Mutating a minibinder against the MEDEA CXC domain

The target is the CXC domain of the Arabidopsis thaliana histone-lysine N-methyltransferase MEDEA: RYPPALKKTTSGEAKFYKHYTPCTCKSKCGQQCPCLTHENCCEKYCGCSKDCNNRFGGCNCAIGQCTNRQCPCFAANRECDPDLCRSCPLSCGDGTLGETPVQIQ

The starting design is a 90-residue minibinder: SEAVVRALVVNMARVLLIRRPNAAMILGALIRQLMEKGYEDDLRRVFLNPSVSDDEQLEFLARVLARYPDDLMSRDFGRRVRRVRRRRAQ

Here is the predicted structure of the unmutated complex.
């Protein structure tokens, strides 16, 4: 899925981009969390605890292994994030902005 | 409006080299946050005007995001702007 363009939607087939707003939960998220309501993961900008079950955990891939579906970030249509992924520089799995880990480390 | 947010995402994602849907979703959140801080007209003038160069767009973002050093999203995108500018210089 790519950045939003106007798309038609139906209740069972919505294909628009997801709307994200950082949650302000203080602990692990519950039913009231807007991320859960919008069917989004919590992101690192959310207020919830770092062990929240709705947070995306990043990847533990070996260097150079983030450009295919074996990388959970790549498979989830996400960029790697150095704050979440074990060995990845900014955007390393995307191939557009990322650098090899040797240059970043 | 959401139509303005979507147009800004398309143009800002291009200059920020964002190609992944999740990153574009996060960019949308940044845009809404900046609009709440009063930057909607500035964002439209800078990113929806074809006469504004990529370098001018990146400079605008760098200056605005630097005003919010305690905001994690602003810091993250500030780093991204610097990374993009560094790449363009090479």
């Amino acid at each position: 899925r790519y950045p939003p363009a106007l798309k038609k939607t139906t209740s069972g087939e919505a294909k628009f981009y997801k709307h994200y707003t950082p949650c302000t939960c203080k602990s692990k998220c519950g039913q009231q969390c807007p991320c859960l309501t919008h069917e989004n993961c919590c992101e690192k900008y959310c207020g919830c605890s770092k062990d929240c079950n709705n947070r995306f955990g990043g990847c533990n891939c070996a260097i150079g292994q983030c450009t295919n579906r074996q990388c959970p970030c790549f498979a989830a249509n996400r960029e790697c994030d150095p704050d979440l992924c074990r060995s990845c520089p900014l955007s390393c799995g995307d191939g557009t902005l990322g650098e090899t880990p040797v240059q970043i480390q | 409006s959401e139509a303005v947010v979507r147009a800004l995402v398309v143009n800002m994602a291009r200059v920020l080299l964002i190609r992944r849907p999740n990153a574009a979703m996060i960019l949308g959140a940044l845009i809404r946050q900046l609009m709440e801080k009063g930057y909607e007209d500035d964002l439209r003038r800078v990113f929806l005007n074809p006469s504004v160069s990529d370098d001018e767009q990146l400079e605008f973002l760098a200056r605005v995001l630097a005003r919010y050093p305690d905001d994690l999203m602003s810091r993250d995108f500030g780093r991204r702007v610097r990374r993009v500018r560094r790449r363009r210089a090479q």

The site consists mostly of target loops. Binder helix 2 lies against target Y20 and E43, while the preceding loop sets binder R20 among target F74, N77, R78 and E79. Binder helix 5 covers target K44 and Y45 and extends toward L97, and helix 1 reaches target Y17. All structures and effects on binding here are computed predictions, not measurements.

Is it bad news for binding if the binder changes R to E at position 19, N to H at position 22 and E to R at position 40? No, the prediction is good news, and this variant becomes the running best. Binder H22 keeps the asparagine's hydrogen bond to target R78, adds one to E43 and forms a backbone bond with N77. Binder position 19 still touches target T96, and position 40 stays off the interface. Histidine can both donate and accept hydrogen bonds, which may suit these oppositely charged neighbours, but no mutation is tested alone.

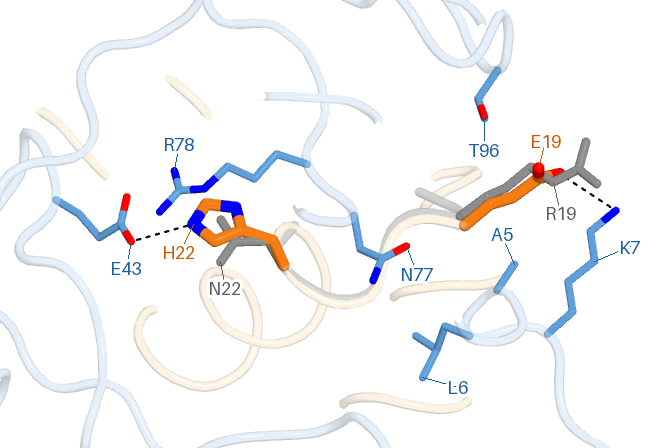
R to E at position 19 and N to H at position 22, with old side chains gray, new ones orange and target residues, including E43, N77, R78 and T96, blue. Dashes in these pictures mark polar contacts in a single prediction; only those that persist from model to model count as bonds in the text.

What happens to binding with V to I at position 10, P to A at position 21 and R to E at position 44? Predicted binding stays put, and so does the running best. Binder I10 gains contact with target Y2, P3 and L6, while A21 only grazes target N77, where proline rested. Binder position 44 has no lasting contact either way. Gain and loss may cancel, or both may be unimportant.

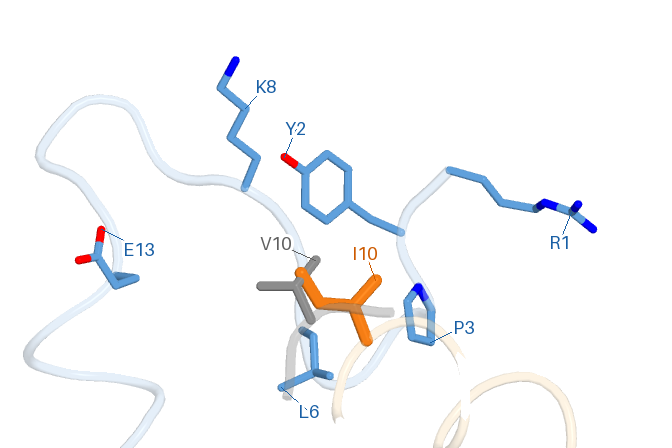
V to I at position 10, with target Y2, P3 and L6.

How would M to K at position 25 change the interaction? It likely wouldn't, by the prediction, so methionine stays. In a shifted pose, this helix 2 lysine still lies against target K18 and Y20, and adds contact with Y17 and a hydrogen bond to N40. Its long carbon chain may stand in for methionine's.

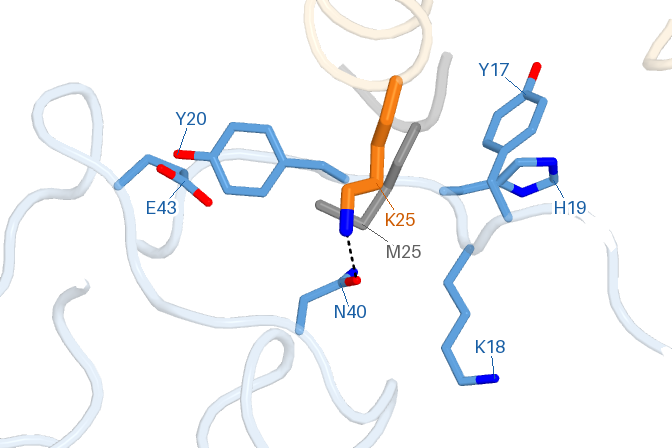
M to K at position 25, with target Y17, K18, Y20 and N40.

Which binds more strongly, the variant with G to L at position 28 or the running best? Probably the running best, as modelled, and it is retained. The helix 2 glycine has no regular partner, whereas leucine meets target F16 and H19. The binder moves, however, and its V9 leaves target Y17. The added bulk may disturb the fit nearby.

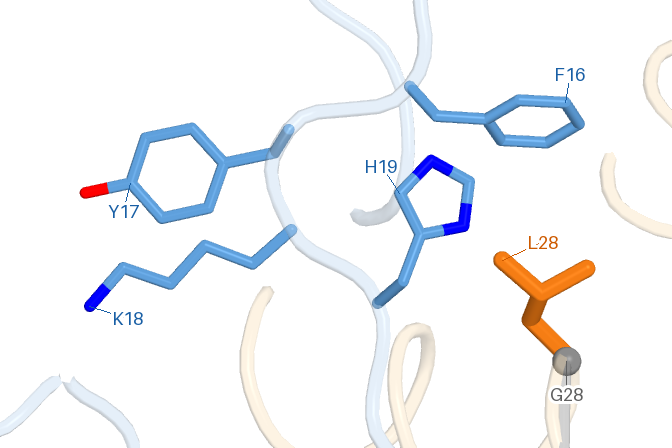
G to L at position 28, with target F16, Y17 and H19.

Do L to G at position 17, A to G at position 23 and G to A at position 78 make the association less stable? Yes, the computed association is probably less stable, and the set is dropped. The glycines give up binder L17's contact with target L97 and binder A23's with target E79, and the pose changes. Binder position 78 remains out of contact. Lost hydrophobic packing or a looser backbone could be responsible.

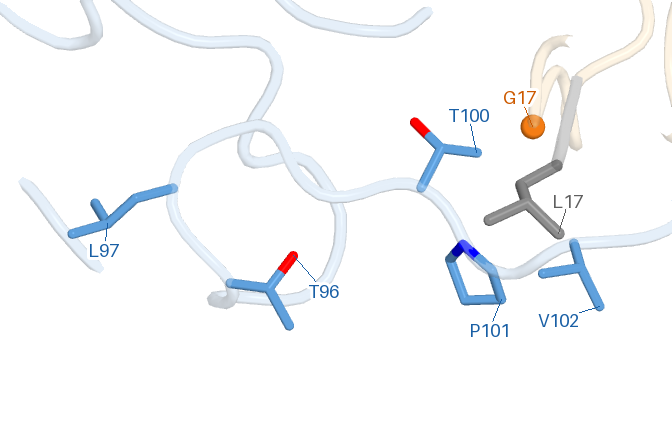
L to G at position 17, with target L97, T100, P101 and V102.

Is the variant with E to Y at position 19, R to S at position 20 and M to D at position 73 better than, worse than or the same as the running best? It is predicted to be far worse and is discarded. Binder Y19 adds target R1, but S20 loses the arginine's contacts with target F74 and R78. Binder D73 puts a negative charge against target Y45, where methionine lay. Shielding that charge from water could be costly, though the blame cannot be assigned to one mutation.

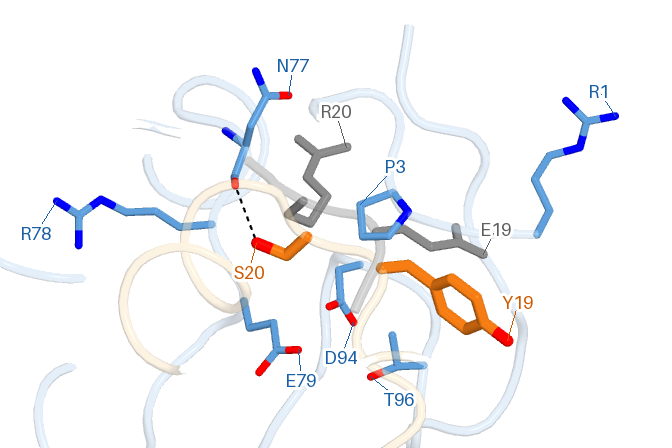
R to S at position 20 and E to Y at position 19, with target R1, N77, R78, E79 and D94.

Is A to R at position 24 bad news for binding? No, it is predicted to be neither good nor bad, and alanine stays. This helix 2 alanine only brushes target L6 and Y17, and arginine ends up near the similarly charged target K8. New contacts from binder helix 1 may offset that repulsion and binder R32's lost hydrogen bond to target H19.

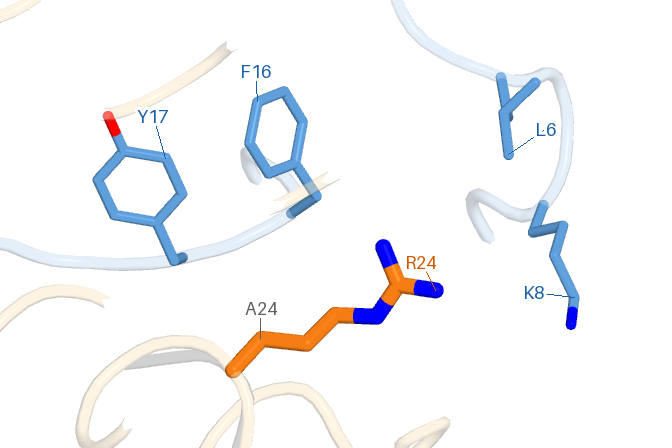
A to R at position 24, with target L6, K8 and Y17.

Suppose A to G at position 23 is introduced alone: what happens to binding? Computed binding holds level, and the running best stands. Contact with target E79 disappears and the binder shifts, losing the backbone bond between its H22 and target N77. Since this is tolerated, the earlier probable setback involving this glycine more likely reflects binder position 17, position 78 or the combination.

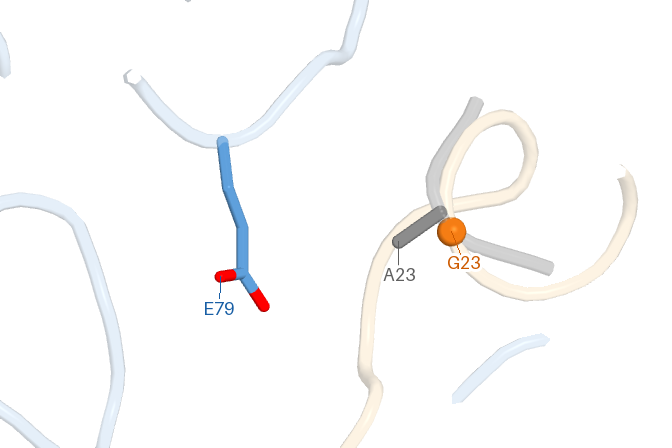
A to G at position 23, with target E79.

How would R to H at position 6 change the interaction? It is predicted to strengthen it slightly, giving a new running best. On binder helix 1, arginine simply leans on target Y17. In an adjusted pose, histidine keeps that contact, hydrogen-bonds to the same residue and touches target K15. A compact, mostly neutral ring may sit more comfortably beside this lysine than a long positive side chain does.

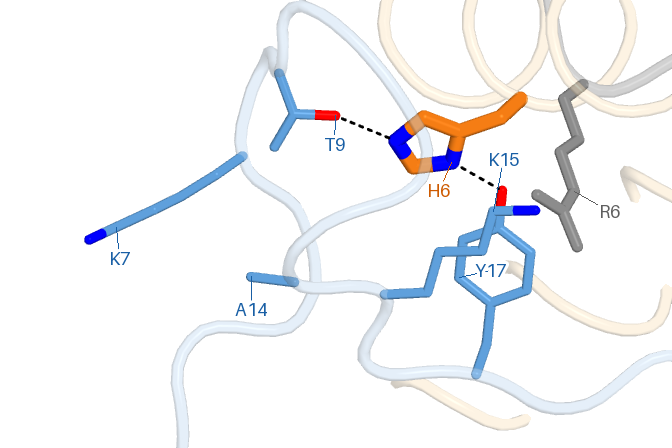
R to H at position 6, with target K15 and Y17.

Which binds more strongly, the variant with V to T at position 52 or the running best? Neither, as they look equivalent in the prediction, so valine stays. This binder loop position has no persistent target contact with either side chain. Binder H6 picks up contacts around target G12 to A14, with no evident benefit.

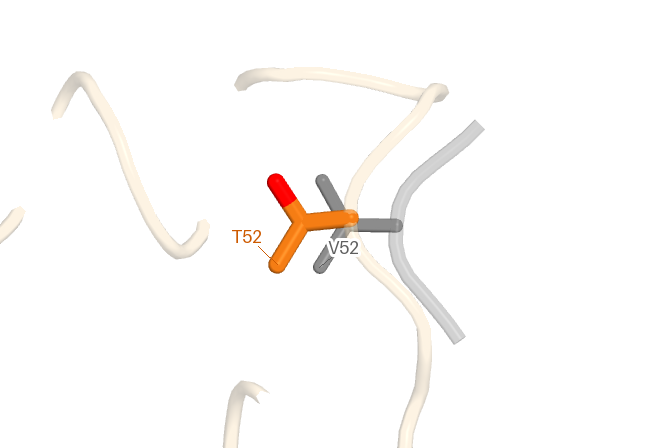
V to T at position 52, with no target residue near enough to draw.

Does H to Y at position 6 make the association less stable? Yes, the modelled association weakens, and histidine is kept. Tyrosine lies against target Y2 and A14, giving up K15 and Y17, and binder R32 loses a hydrogen bond to the backbone of target Y20. The larger ring may not fit where histidine does.

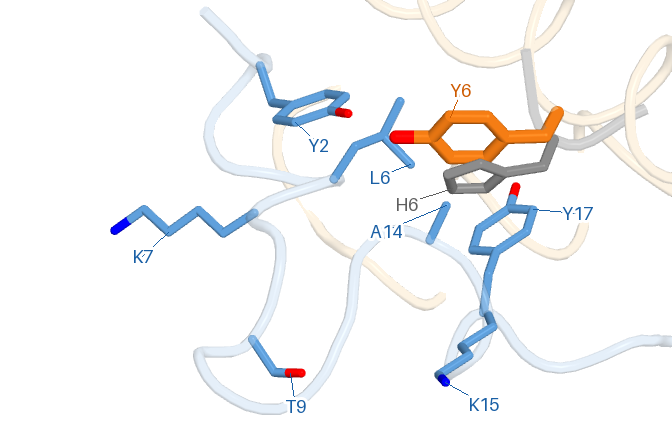
H to Y at position 6, with target Y2, A14, K15 and Y17.

Is V to Y at position 9 better, worse or the same for binding? It is predicted to be worse, so valine remains. On binder helix 1, valine rests on target Y17, whereas tyrosine turns to target L6 and F16. The binder repositions, and its H6 and A24 also leave target Y17. A bulky, rigid ring seems to disrupt this cluster.

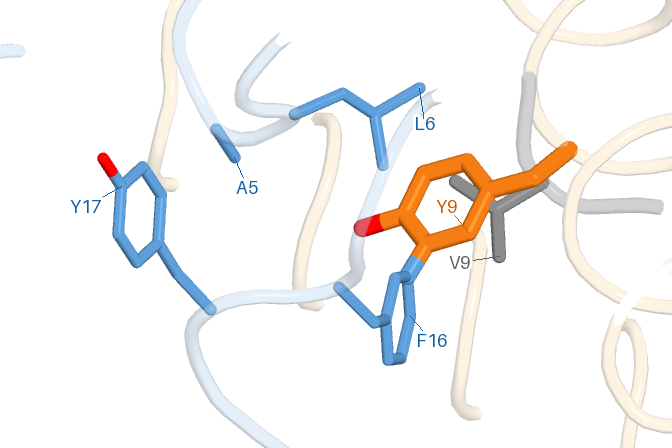
V to Y at position 9, with target L6, F16 and Y17.

Is A to W at position 13 bad news for binding? No, the computed news is neither good nor bad, and the mutation is left behind. The helix 1 alanine hardly reaches target L6, while tryptophan spreads across target P3, L6, F16 and Y17. The contacts do not explain why so much extra packing brings no gain.

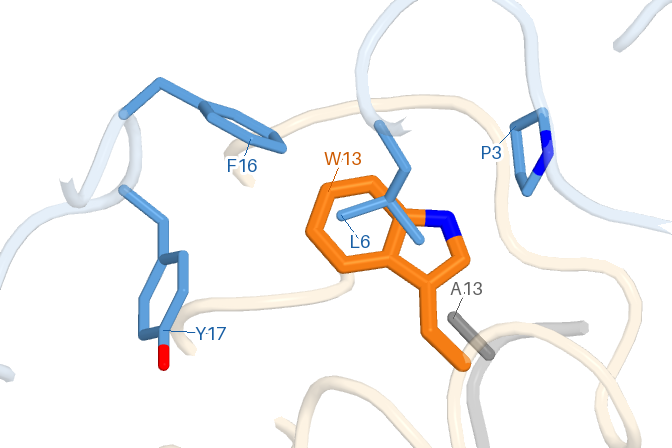
A to W at position 13, with target P3, L6, F16 and Y17.

What happens to binding with R to T at position 20? It is expected to stay put, and arginine is retained. In a shifted pose, threonine keeps target N77 and meets D94, but gives up Y2, R78 and E79. Arginine thus appears dispensable in this binder loop, which makes its loss a less convincing sole cause of the large drop in the trial that put serine here.

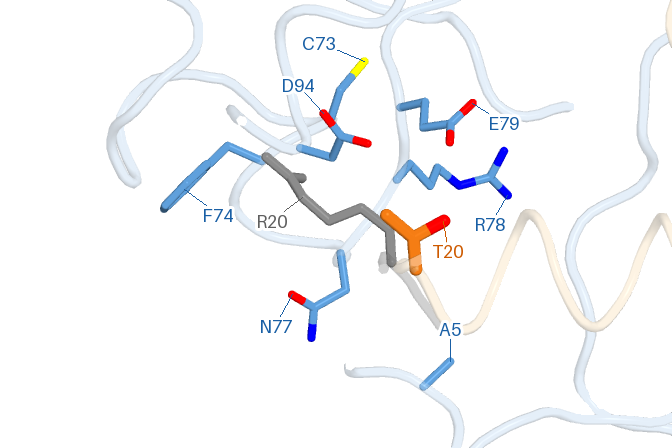
R to T at position 20, with target N77, R78, E79 and D94.

How would H to M at position 6, A to K at position 23 and R to W at position 86 change the interaction? The prediction shows little change, and none is adopted. Binder M6 lies along target A14, K15 and F16, binder K23 keeps the contact with target E79, and binder W86 newly reaches target T100. The pose moves, and binder positions 6, 9 and 24 all leave target Y17. That loss apparently need not hurt, perhaps because the new contacts compensate.

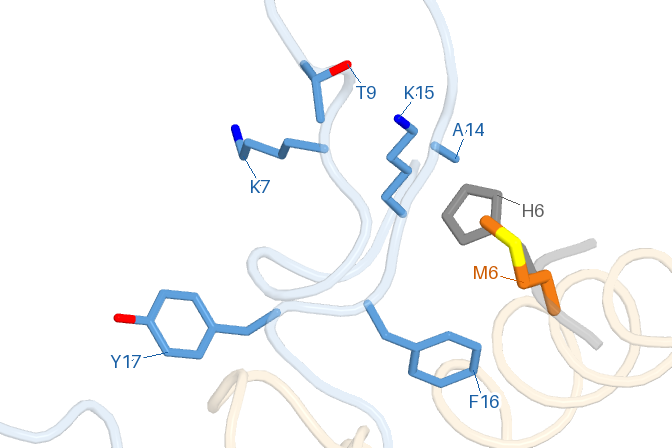
H to M at position 6, with target A14, K15, F16 and Y17.

Which binds more strongly, the variant with E to Q at position 19 or the running best? Neither has a predicted edge, so glutamate stays. It only skims target A5, while in a different pose the neutral glutamine touches target G98 and V102 and hydrogen-bonds to the T100 backbone. This binder loop position may have no strongly preferred partner.

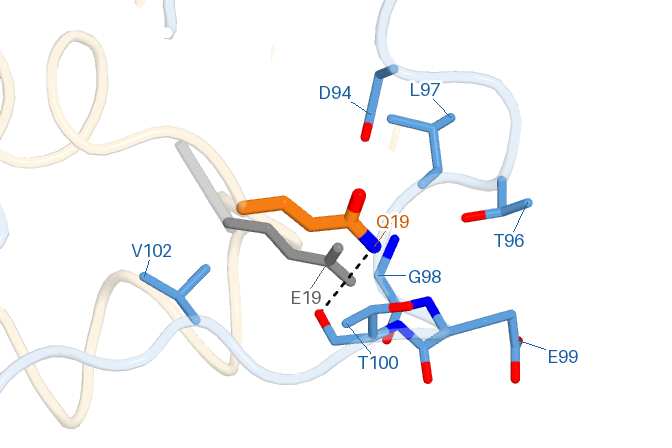
E to Q at position 19, with the old binder laid onto the new pose beside target G98, T100 and V102.

Does P to N at position 21 make the association less stable? No, it is predicted to become slightly more stable, and the variant takes over as the running best. At the start of binder helix 2, proline touches target A5, Y17 and N77. Asparagine keeps target N77 and hydrogen-bonds to the backbone of target F16, which proline's side chain cannot do. That bond may help, as may a new salt bridge between binder R83 and target D94.

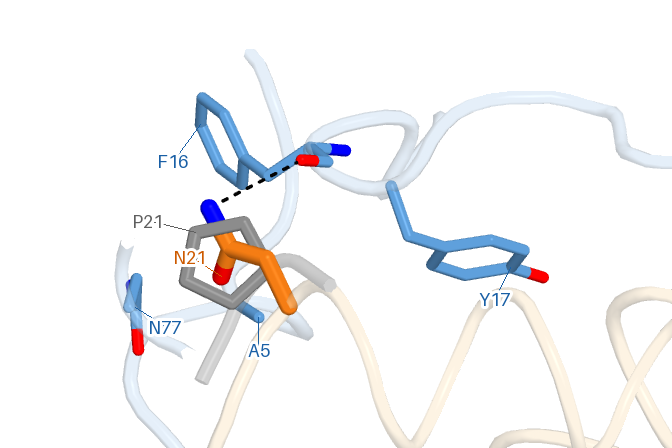
P to N at position 21, with target F16, Y17 and N77.

Is V to M at position 9 better, worse or the same for binding? It is computed to be about the same, and valine is kept. Methionine stays on target Y17, perhaps because it can flex where tyrosine cannot. The binder shifts, gaining helix 1 contacts but losing the hydrogen bonds from its H6 to target Y17 and its N21 to target F16, so neither bond looks indispensable.

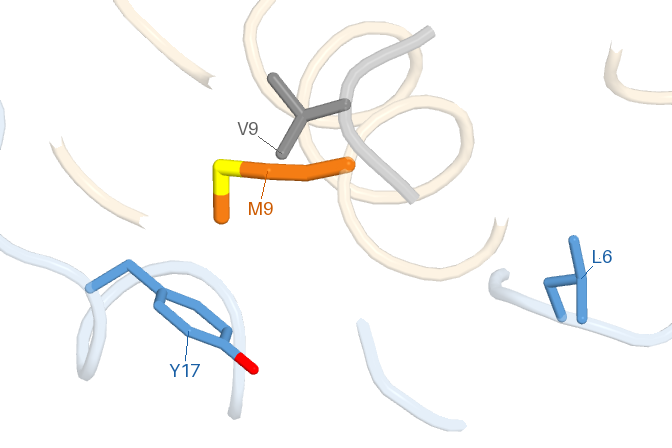
V to M at position 9, with target L6 and Y17.

The best design overall carries R to H at position 6, R to E at position 19, P to N at position 21, N to H at position 22 and E to R at position 40. Its interface is modelled with confidence, and it is predicted to bind far better than the start.

Its sequence is: SEAVVHALVVNMARVLLIERNHAAMILGALIRQLMEKGYRDDLRRVFLNPSVSDDEQLEFLARVLARYPDDLMSRDFGRRVRRVRRRRAQ

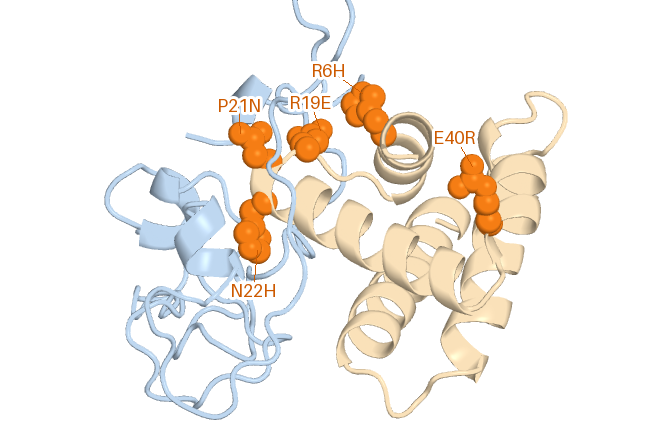
The final complex, with the target pale blue, the binder pale orange and side chains that differ from the start as orange spheres.

The predictions favor a binder that combines hydrophobic cover for the target's tyrosines with compact hydrogen-bonding side chains. Binder M25, I26, A29, L72 and M73 cover target Y20 and Y45, and binder L17 rests on target L97. Binder D76, R80 and R83 form salt bridges with target K44, E79 and D94, respectively. Most of these roles rest on the modelled structure rather than on single mutations.

The clearest individual gains, both slight, come from histidine at binder position 6, beside target Y17, and asparagine at position 21, beside the target F16 backbone. Histidine at position 22, bridging target E43 and R78, belongs to a favored combination. Binder position 9 accepts valine or methionine, position 20 arginine or threonine, and position 25 methionine or lysine.

The predictions discourage tyrosine at binder position 6 or 9, and probably leucine at 28. Glycine at 17 and aspartate at 73 are suspect, though seen only alongside other mutations. Extra contact with the target's N-terminal stretch is no guarantee of a gain, and the favored side chains are those that fit the surface around target Y17, Y20, Y45 and R78.